Engineer: The target is a DUF5348 domain-containing protein from Alicyclobacillus, with this sequence: MRVRKAPMAYDQDLWRWVVEGRDAWYSMRAGEDIEIHLGTTSIRGTIHRDEFWSWYIVVNGVPLGLISGKRYTVTITI

The starting design is an 89-residue minibinder: VTEKELKNFANMIGQLIFWMKRNIEEFAKKENEEILKAAKYNLLESAEDLVELAKDDPELLKLAKKFKEEVERGIDEVLREVEEIRKAN

In silico complex, binder last:
């Protein structure tokens, strides 16, 4: 099932990014595919967490950091 | 928002700029142009978020605007470095 252009926010209690689908919330796991929509561009990669619990997306081997206080628009396949 | 929370948010943005500098050769590759654009947008929009978070407290707003200017300068620095690498290659 594809969740298109849904809000994703960091949950301070779970220490995980949560995608707010129409019917349910989805807690992201490290290694999962994600498309992130930023401005007029969209970037497909995988979401990861380092040993310090900082989250980032790897796209073509390049890490794109996520800011925990920011809401992102993402597309994921569950 | 508290002053501590605002400083922490600004610090996270600064850490991402530092991370971009550590990966500058990758961001300079033409194949990663879309990734560079996404990273730039993420940082610039976050700088605006700093100001929005502080909008109701005049003292914090002044501080947030200072942080935004610092973030914008940091981003400009990264982009200038990318251009210099591309010219050398």
């Amino acid at each position: 099932m594809r969740v298109r252009k849904a809000p994703m926010a960091y949950d301070q209690d779970l220490w995980r990014w949560v995608v707010e689908g129409r019917d349910a919330w989805y807690s992201m796991r490290a290694g999962e595919d994600i498309e992130i929509h930023l401005g007029t561009t969209s970037i497909r990669g995988t979401i990861h967490r380092d040993e310090f619990w900082s989250w980032y997306i790897v796209v073509n081997g390049v890490p794109l950091g996520l800011i925990s206080g920011k809401r992102y628009t993402v597309t994921i396949t569950i | 928002v508290t002053e501590k929370e605002l400083k922490n948010f600004a610090n996270m943005i600064g850490q991402l700029i530092f991370w971009m500098k550590r990966n500058i050769e990758e961001f300079a590759k033409k194949e990663n142009e879309e990734i560079l654009k996404a990273a730039k947008y993420n940082l610039l929009e976050s700088a605006e978020d700093l100001v929005e978070l502080a909008k109701d407290d005049p003292e914090l707003l002044k501080l947030a605007k200072k942080f935004k200017e610092e973030v914008e300068r940091g981003i400009d620095e990264v982009l200038r470095e990318v251009e210099e690498i591309r010219k050398a290659n």

How does it sit?

Analyst: Every structure and outcome here is computed, not measured. Two binder helices lie against the target's strands and loops. On helix 1, F9, M12 and L16 gather around target I67, while W19, N23, E26 and F27 cover target V62 and P63. In the connecting loop, binder N32 hydrogen-bonds to target N60. Helix 2 runs past target V59 and L38, and its E45 and D49 form salt bridges with target K70.

Engineer: The first trial changes the binder with E45→A. What happens?

Analyst: Predicted binding is far weaker. Binder E45, on helix 2, pairs with target K70, and alanine has no charge to offer. The variant has no reliable pose, which suggests that this pairing helps position the binder.

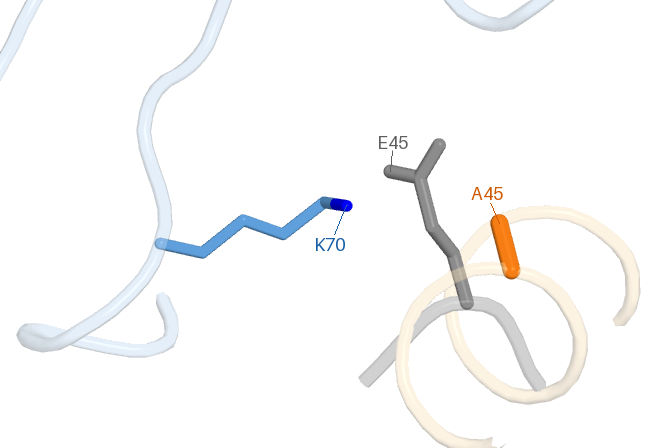
E45→A beside target K70, with the old side chain gray, the new one orange and target residues blue. Dashes in these pictures mark polar contacts in a single prediction; the text follows the consensus of the predictions, so the two can differ.

Engineer: What about N32→Y in the binder's loop?

Analyst: The modelled interface deteriorates sharply. The small amide that bonds to target N60 gives way to a bulky ring, and the binder finds no dependable placement. Tyrosine may be too large for this turn.

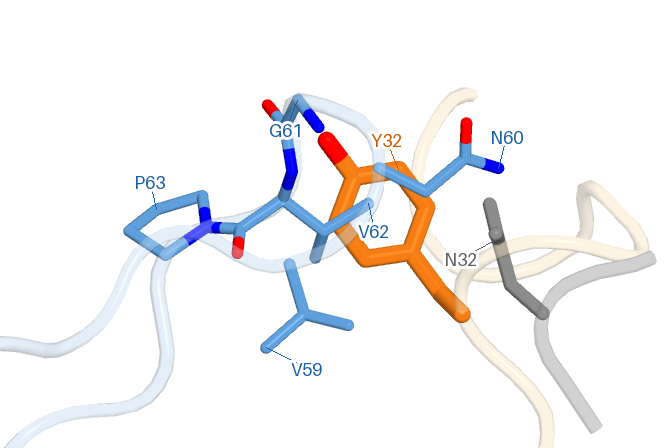
N32→Y near target N60 and V62.

Engineer: And A38→S with N42→L, both on helix 2?

Analyst: That is a much poorer predicted binder, with no trustworthy pose. Binder A38 rests against target L38 and I43, while binder N42 hydrogen-bonds to target Y72 and the G65 backbone. Serine brings a hydroxyl to a greasy spot, and leucine cannot make those bonds. Either could be responsible.

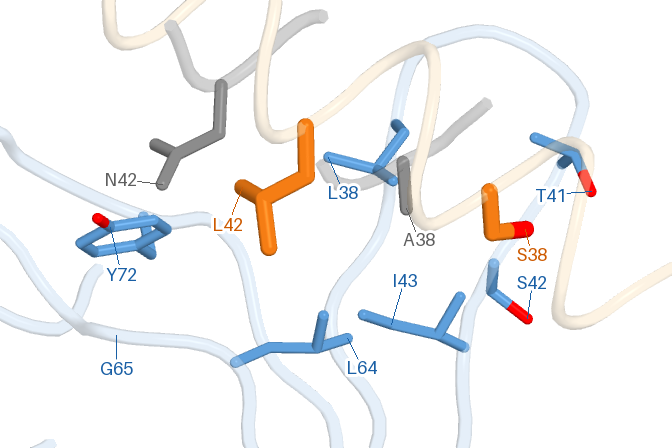
A38→S and N42→L among target L38, I43, G65 and Y72.

Engineer: How does W19→L fare together with E31→S?

Analyst: Computed binding goes down. Binder W19 lies against target P63, as aromatic rings often do with proline, but leucine makes no lasting contact. Binder loop position 31 only grazes the target either way, and the N32 bond to target N60 disappears. Losing the ring is a plausible cause, though the replacements are not separated.

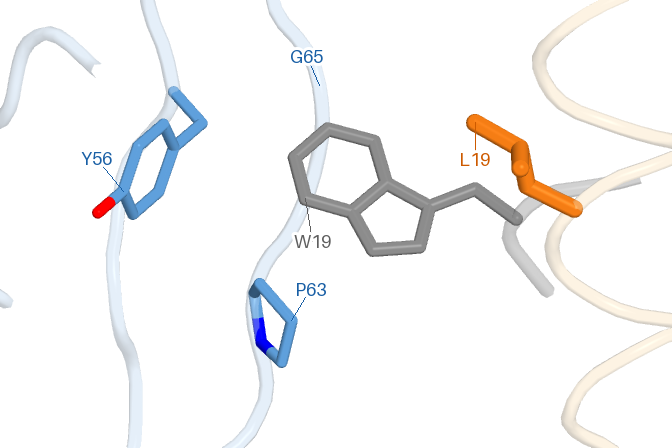
W19→L near target Y56, P63 and G65.

Engineer: What does G74→M do on helix 3?

Analyst: The modelled interface improves, and this becomes the running best. Neither residue keeps contact with the target. Methionine favors a helix more than glycine does, so it may steady the binder's fold. Helix 1 contacts also rearrange: Q15 reaches target I67 and the S68 backbone, while F9 loses its hold.

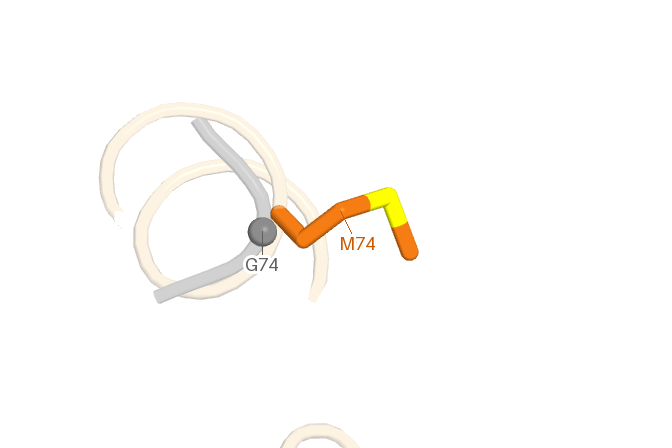
G74→M, with no target residue close enough to draw.

Engineer: With M74 carried forward, what about N32→Y plus A38→V?

Analyst: Predicted binding is much weaker, and no pose is convincing. In the running best, binder N32 only brushes target N60, and binder A38 nestles among target L38, T41 and I43. Valine could crowd that space, but the tyrosine alone has already caused a similar drop, so valine's effect is unknown.

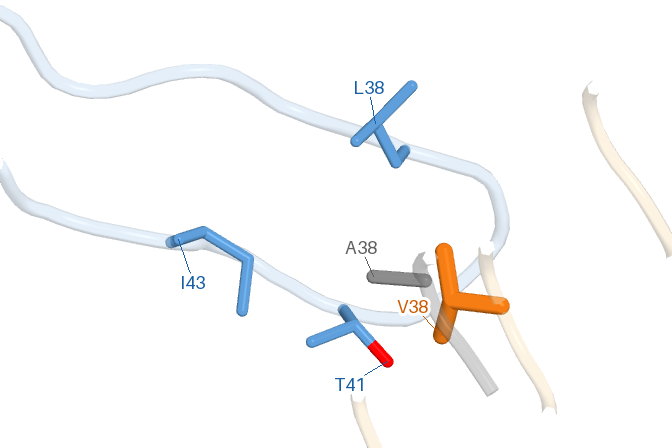
A38→V beside target L38, T41 and I43.

Engineer: Next is L16→A on helix 1.

Analyst: This is a better predicted binder and takes over as the running best. Alanine still touches target I67, but the pose shifts. Binder F9 and I13 now meet I67, while M12 and Q15 lose it. The smaller side chain may let the helix settle more comfortably around that residue.

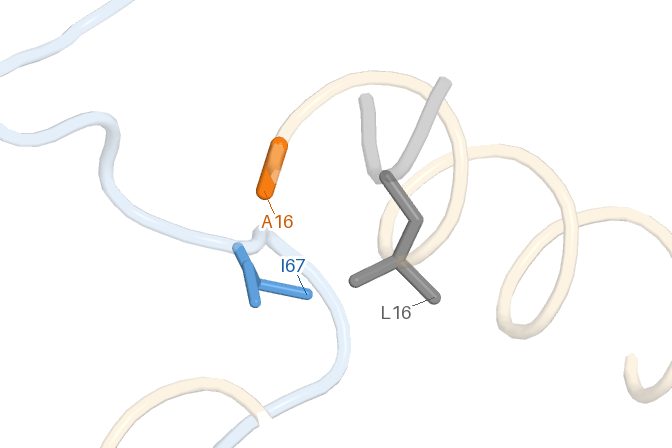
L16→A beside target I67.

Engineer: Keeping A16, how does E31→V turn out?

Analyst: Computed binding goes down steeply, leaving the pose uncertain. Binder E31 scarcely reaches target N60, so direct contacts don't explain it. A branched, nonpolar residue may suit the loop's shape poorly.

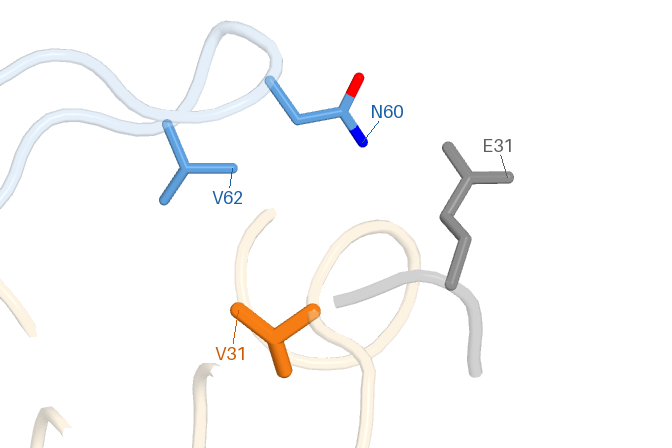
E31→V near target N60 and V62.

Engineer: And the binder's L43→I on helix 2?

Analyst: The modelled interface deteriorates. Both side chains only skim target I67. Elsewhere, some packing is gained, but binder I13 leaves I67, and binder E34 and Y41 lose hydrogen bonds to target T41 and T40. Isoleucine branches close to the backbone, which may disturb how the helices fit together.

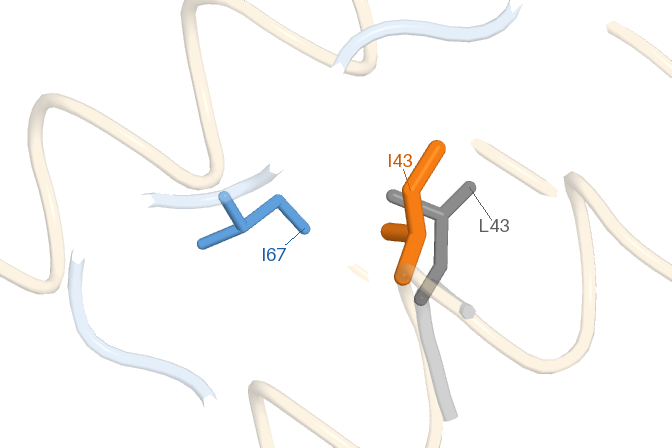
L43→I near target I67.

Engineer: What comes of F27→Y with I35→L?

Analyst: Predicted binding is stronger, making this the running best. On helix 1, tyrosine keeps the contact with target V62 and adds a hydrogen bond to the P63 backbone. On helix 2, leucine retains target V59 and V62 and also reaches L64. Both changes suit a hydrophobic strand with an available backbone edge, but neither can be credited alone.

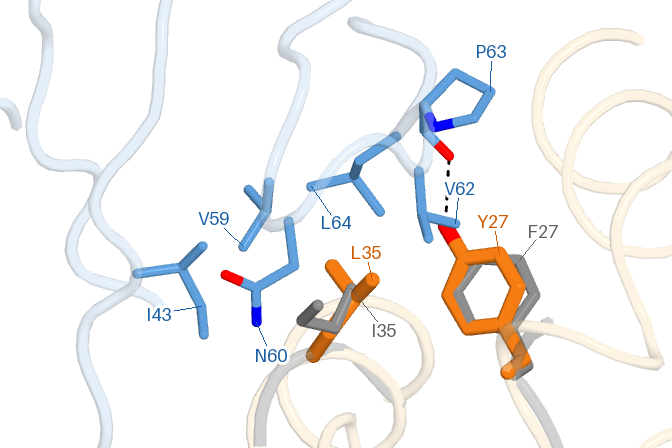
F27→Y and I35→L against target V59, V62, P63 and L64.

Engineer: With both retained, what about G14→R and Y41→A?

Analyst: Computed binding is essentially unchanged, so the running best stays. Binder position 14 remains clear of the target. Binder Y41 touches target L38, G39 and T41 and hydrogen-bonds to T40, whereas alanine keeps only L38. Those contacts may be dispensable, or replacing the helix 1 glycine may offset their loss.

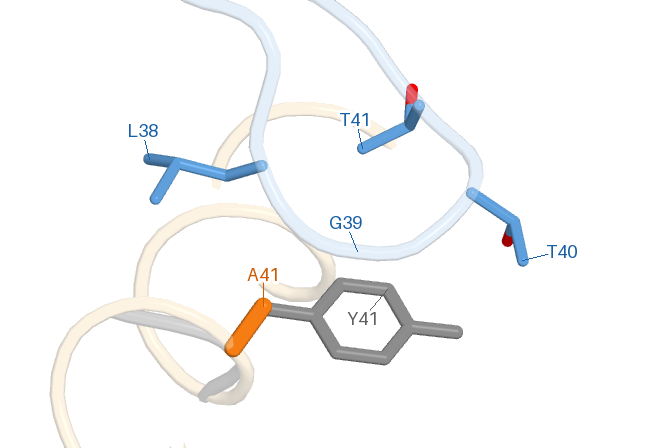
Y41→A near target L38, G39, T40 and T41.

Engineer: How about V71→I on helix 3?

Analyst: The modelled interface holds about level, and the replacement is not kept. This binder position has no persistent target contact with either residue. Binder Y41 loses its bond to target T40, again with no evident cost.

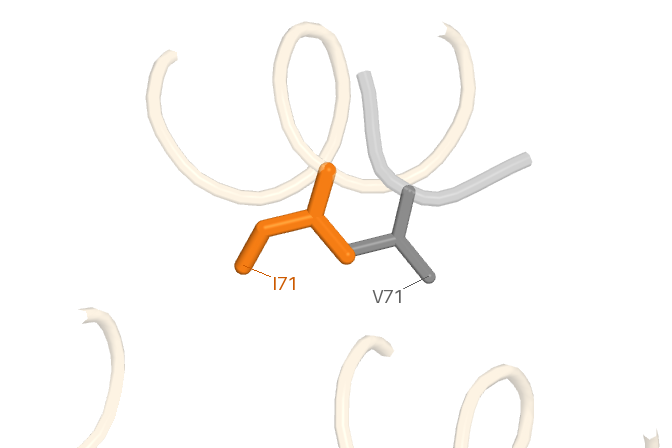
V71→I, with no target residue near enough to show.

Engineer: What does F9→W bring to helix 1?

Analyst: It gives a poorer predicted binder. Phenylalanine spans target I67 and G69, but tryptophan touches only G69, and binder A16 also loses I67. The larger ring seems to fit this loop less closely.

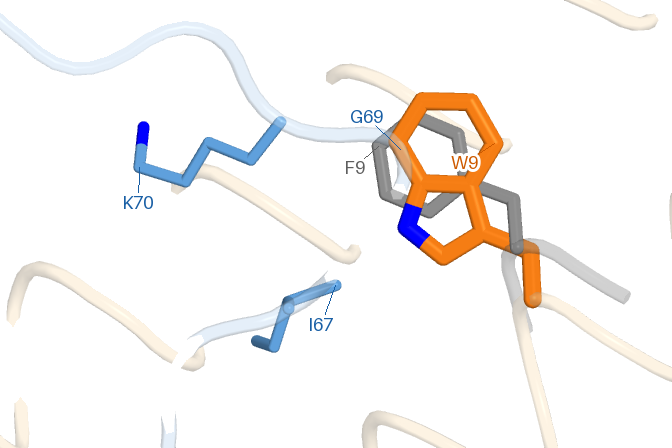
F9→W beside target I67, G69 and K70.

Engineer: And M12→A together with L53→K?

Analyst: Predicted binding stays about the same, and neither is carried forward. Alanine at binder position 12 still meets target I67, so a long side chain appears unnecessary. On helix 2, the lysine just grazes target G69, where leucine has no stable contact.

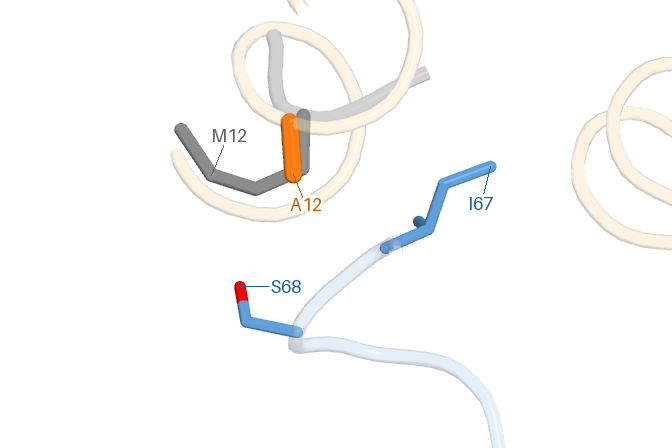
M12→A near target I67 and S68.

Engineer: What follows from E26→V with L43→V?

Analyst: The modelled interface deteriorates badly. Binder position 26 still touches target V62, and binder position 43 still skims I67. The N32 bond to target N60 goes, but the contacts hardly account for so large a drop. Valine is a weak helix former and branches like the earlier isoleucine at 43, though either replacement could be the cause.

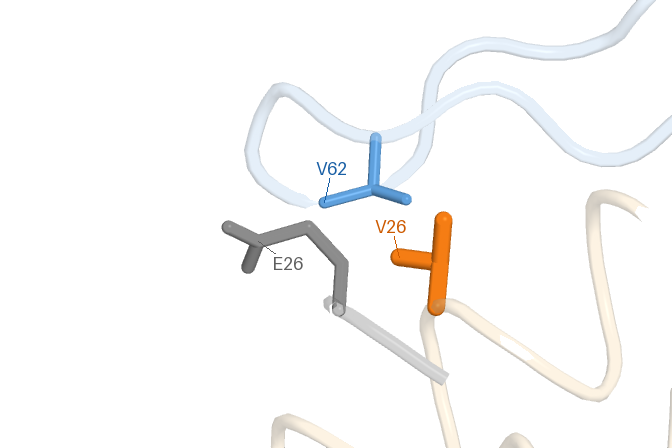
E26→V beside target V62.

Engineer: How does E45→T do?

Analyst: Computed binding goes down. By now binder E45 bonds to the target's G39 backbone as well as pairing with K70. The shorter, neutral threonine manages only a hydrogen bond to K70. Taken with the alanine trial, this suggests that glutamate's reach and charge matter.

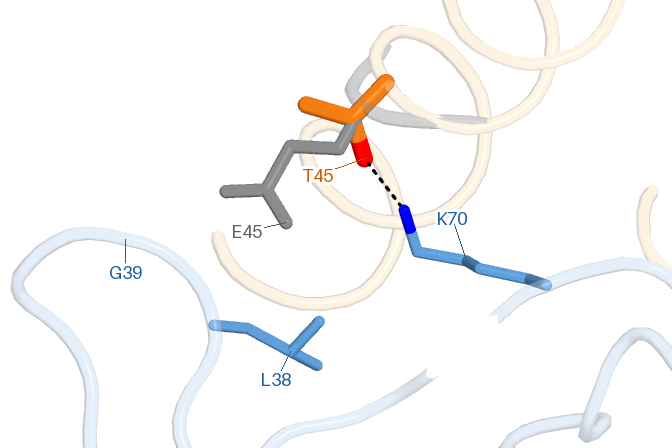
E45→T near target L38, G39 and K70.

Engineer: And I13→F on helix 1?

Analyst: Predicted binding is far weaker. The ring still touches target I67, and binder N23 gains a bond to the target's P63 backbone, while binder N32 loses target N60. The extra bulk may strain the fit, but the contacts leave the size of the drop unexplained.

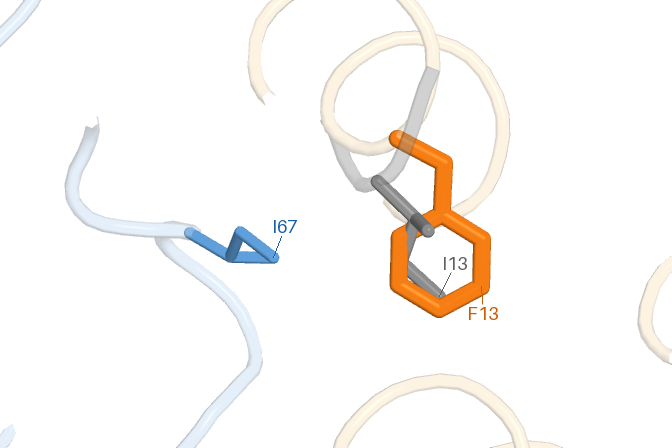
I13→F beside target I67.

Engineer: Which design comes out best overall?

Analyst: The one carrying G74→M, L16→A, F27→Y and I35→L. It is a far better predicted binder than the start, with a confidently modelled interface. Its sequence is: VTEKELKNFANMIGQAIFWMKRNIEEYAKKENEELLKAAKYNLLESAEDLVELAKDDPELLKLAKKFKEEVERMIDEVLREVEEIRKAN

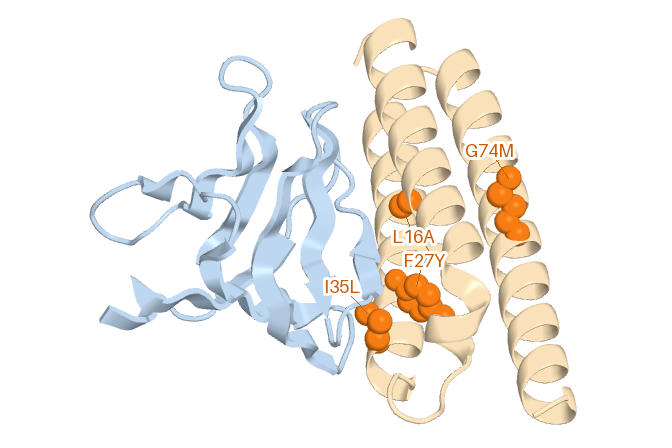
The final complex, with the target pale blue, the binder pale orange and the side chains that differ from the start as orange spheres.

Engineer: So what does this target want from a binder?

Analyst: The predictions favor modestly sized hydrophobic side chains around target I67: binder F9, I13 and a small A16, with some freedom at position 12. Along target V59 to L64, they favor binder W19 against the proline, with Y27 and L35 together supplying packing and a backbone hydrogen bond. Helix 2 does best with E45 facing target K70, and with a small A38 alongside N42, which bonds to target G65 and Y72. Away from the interface, methionine is preferred to glycine at binder position 74.

The predictions argue against larger rings at binder positions 9 and 13, tyrosine at 32, valine at 31, branching near the backbone at 43, and a short, neutral residue at 45.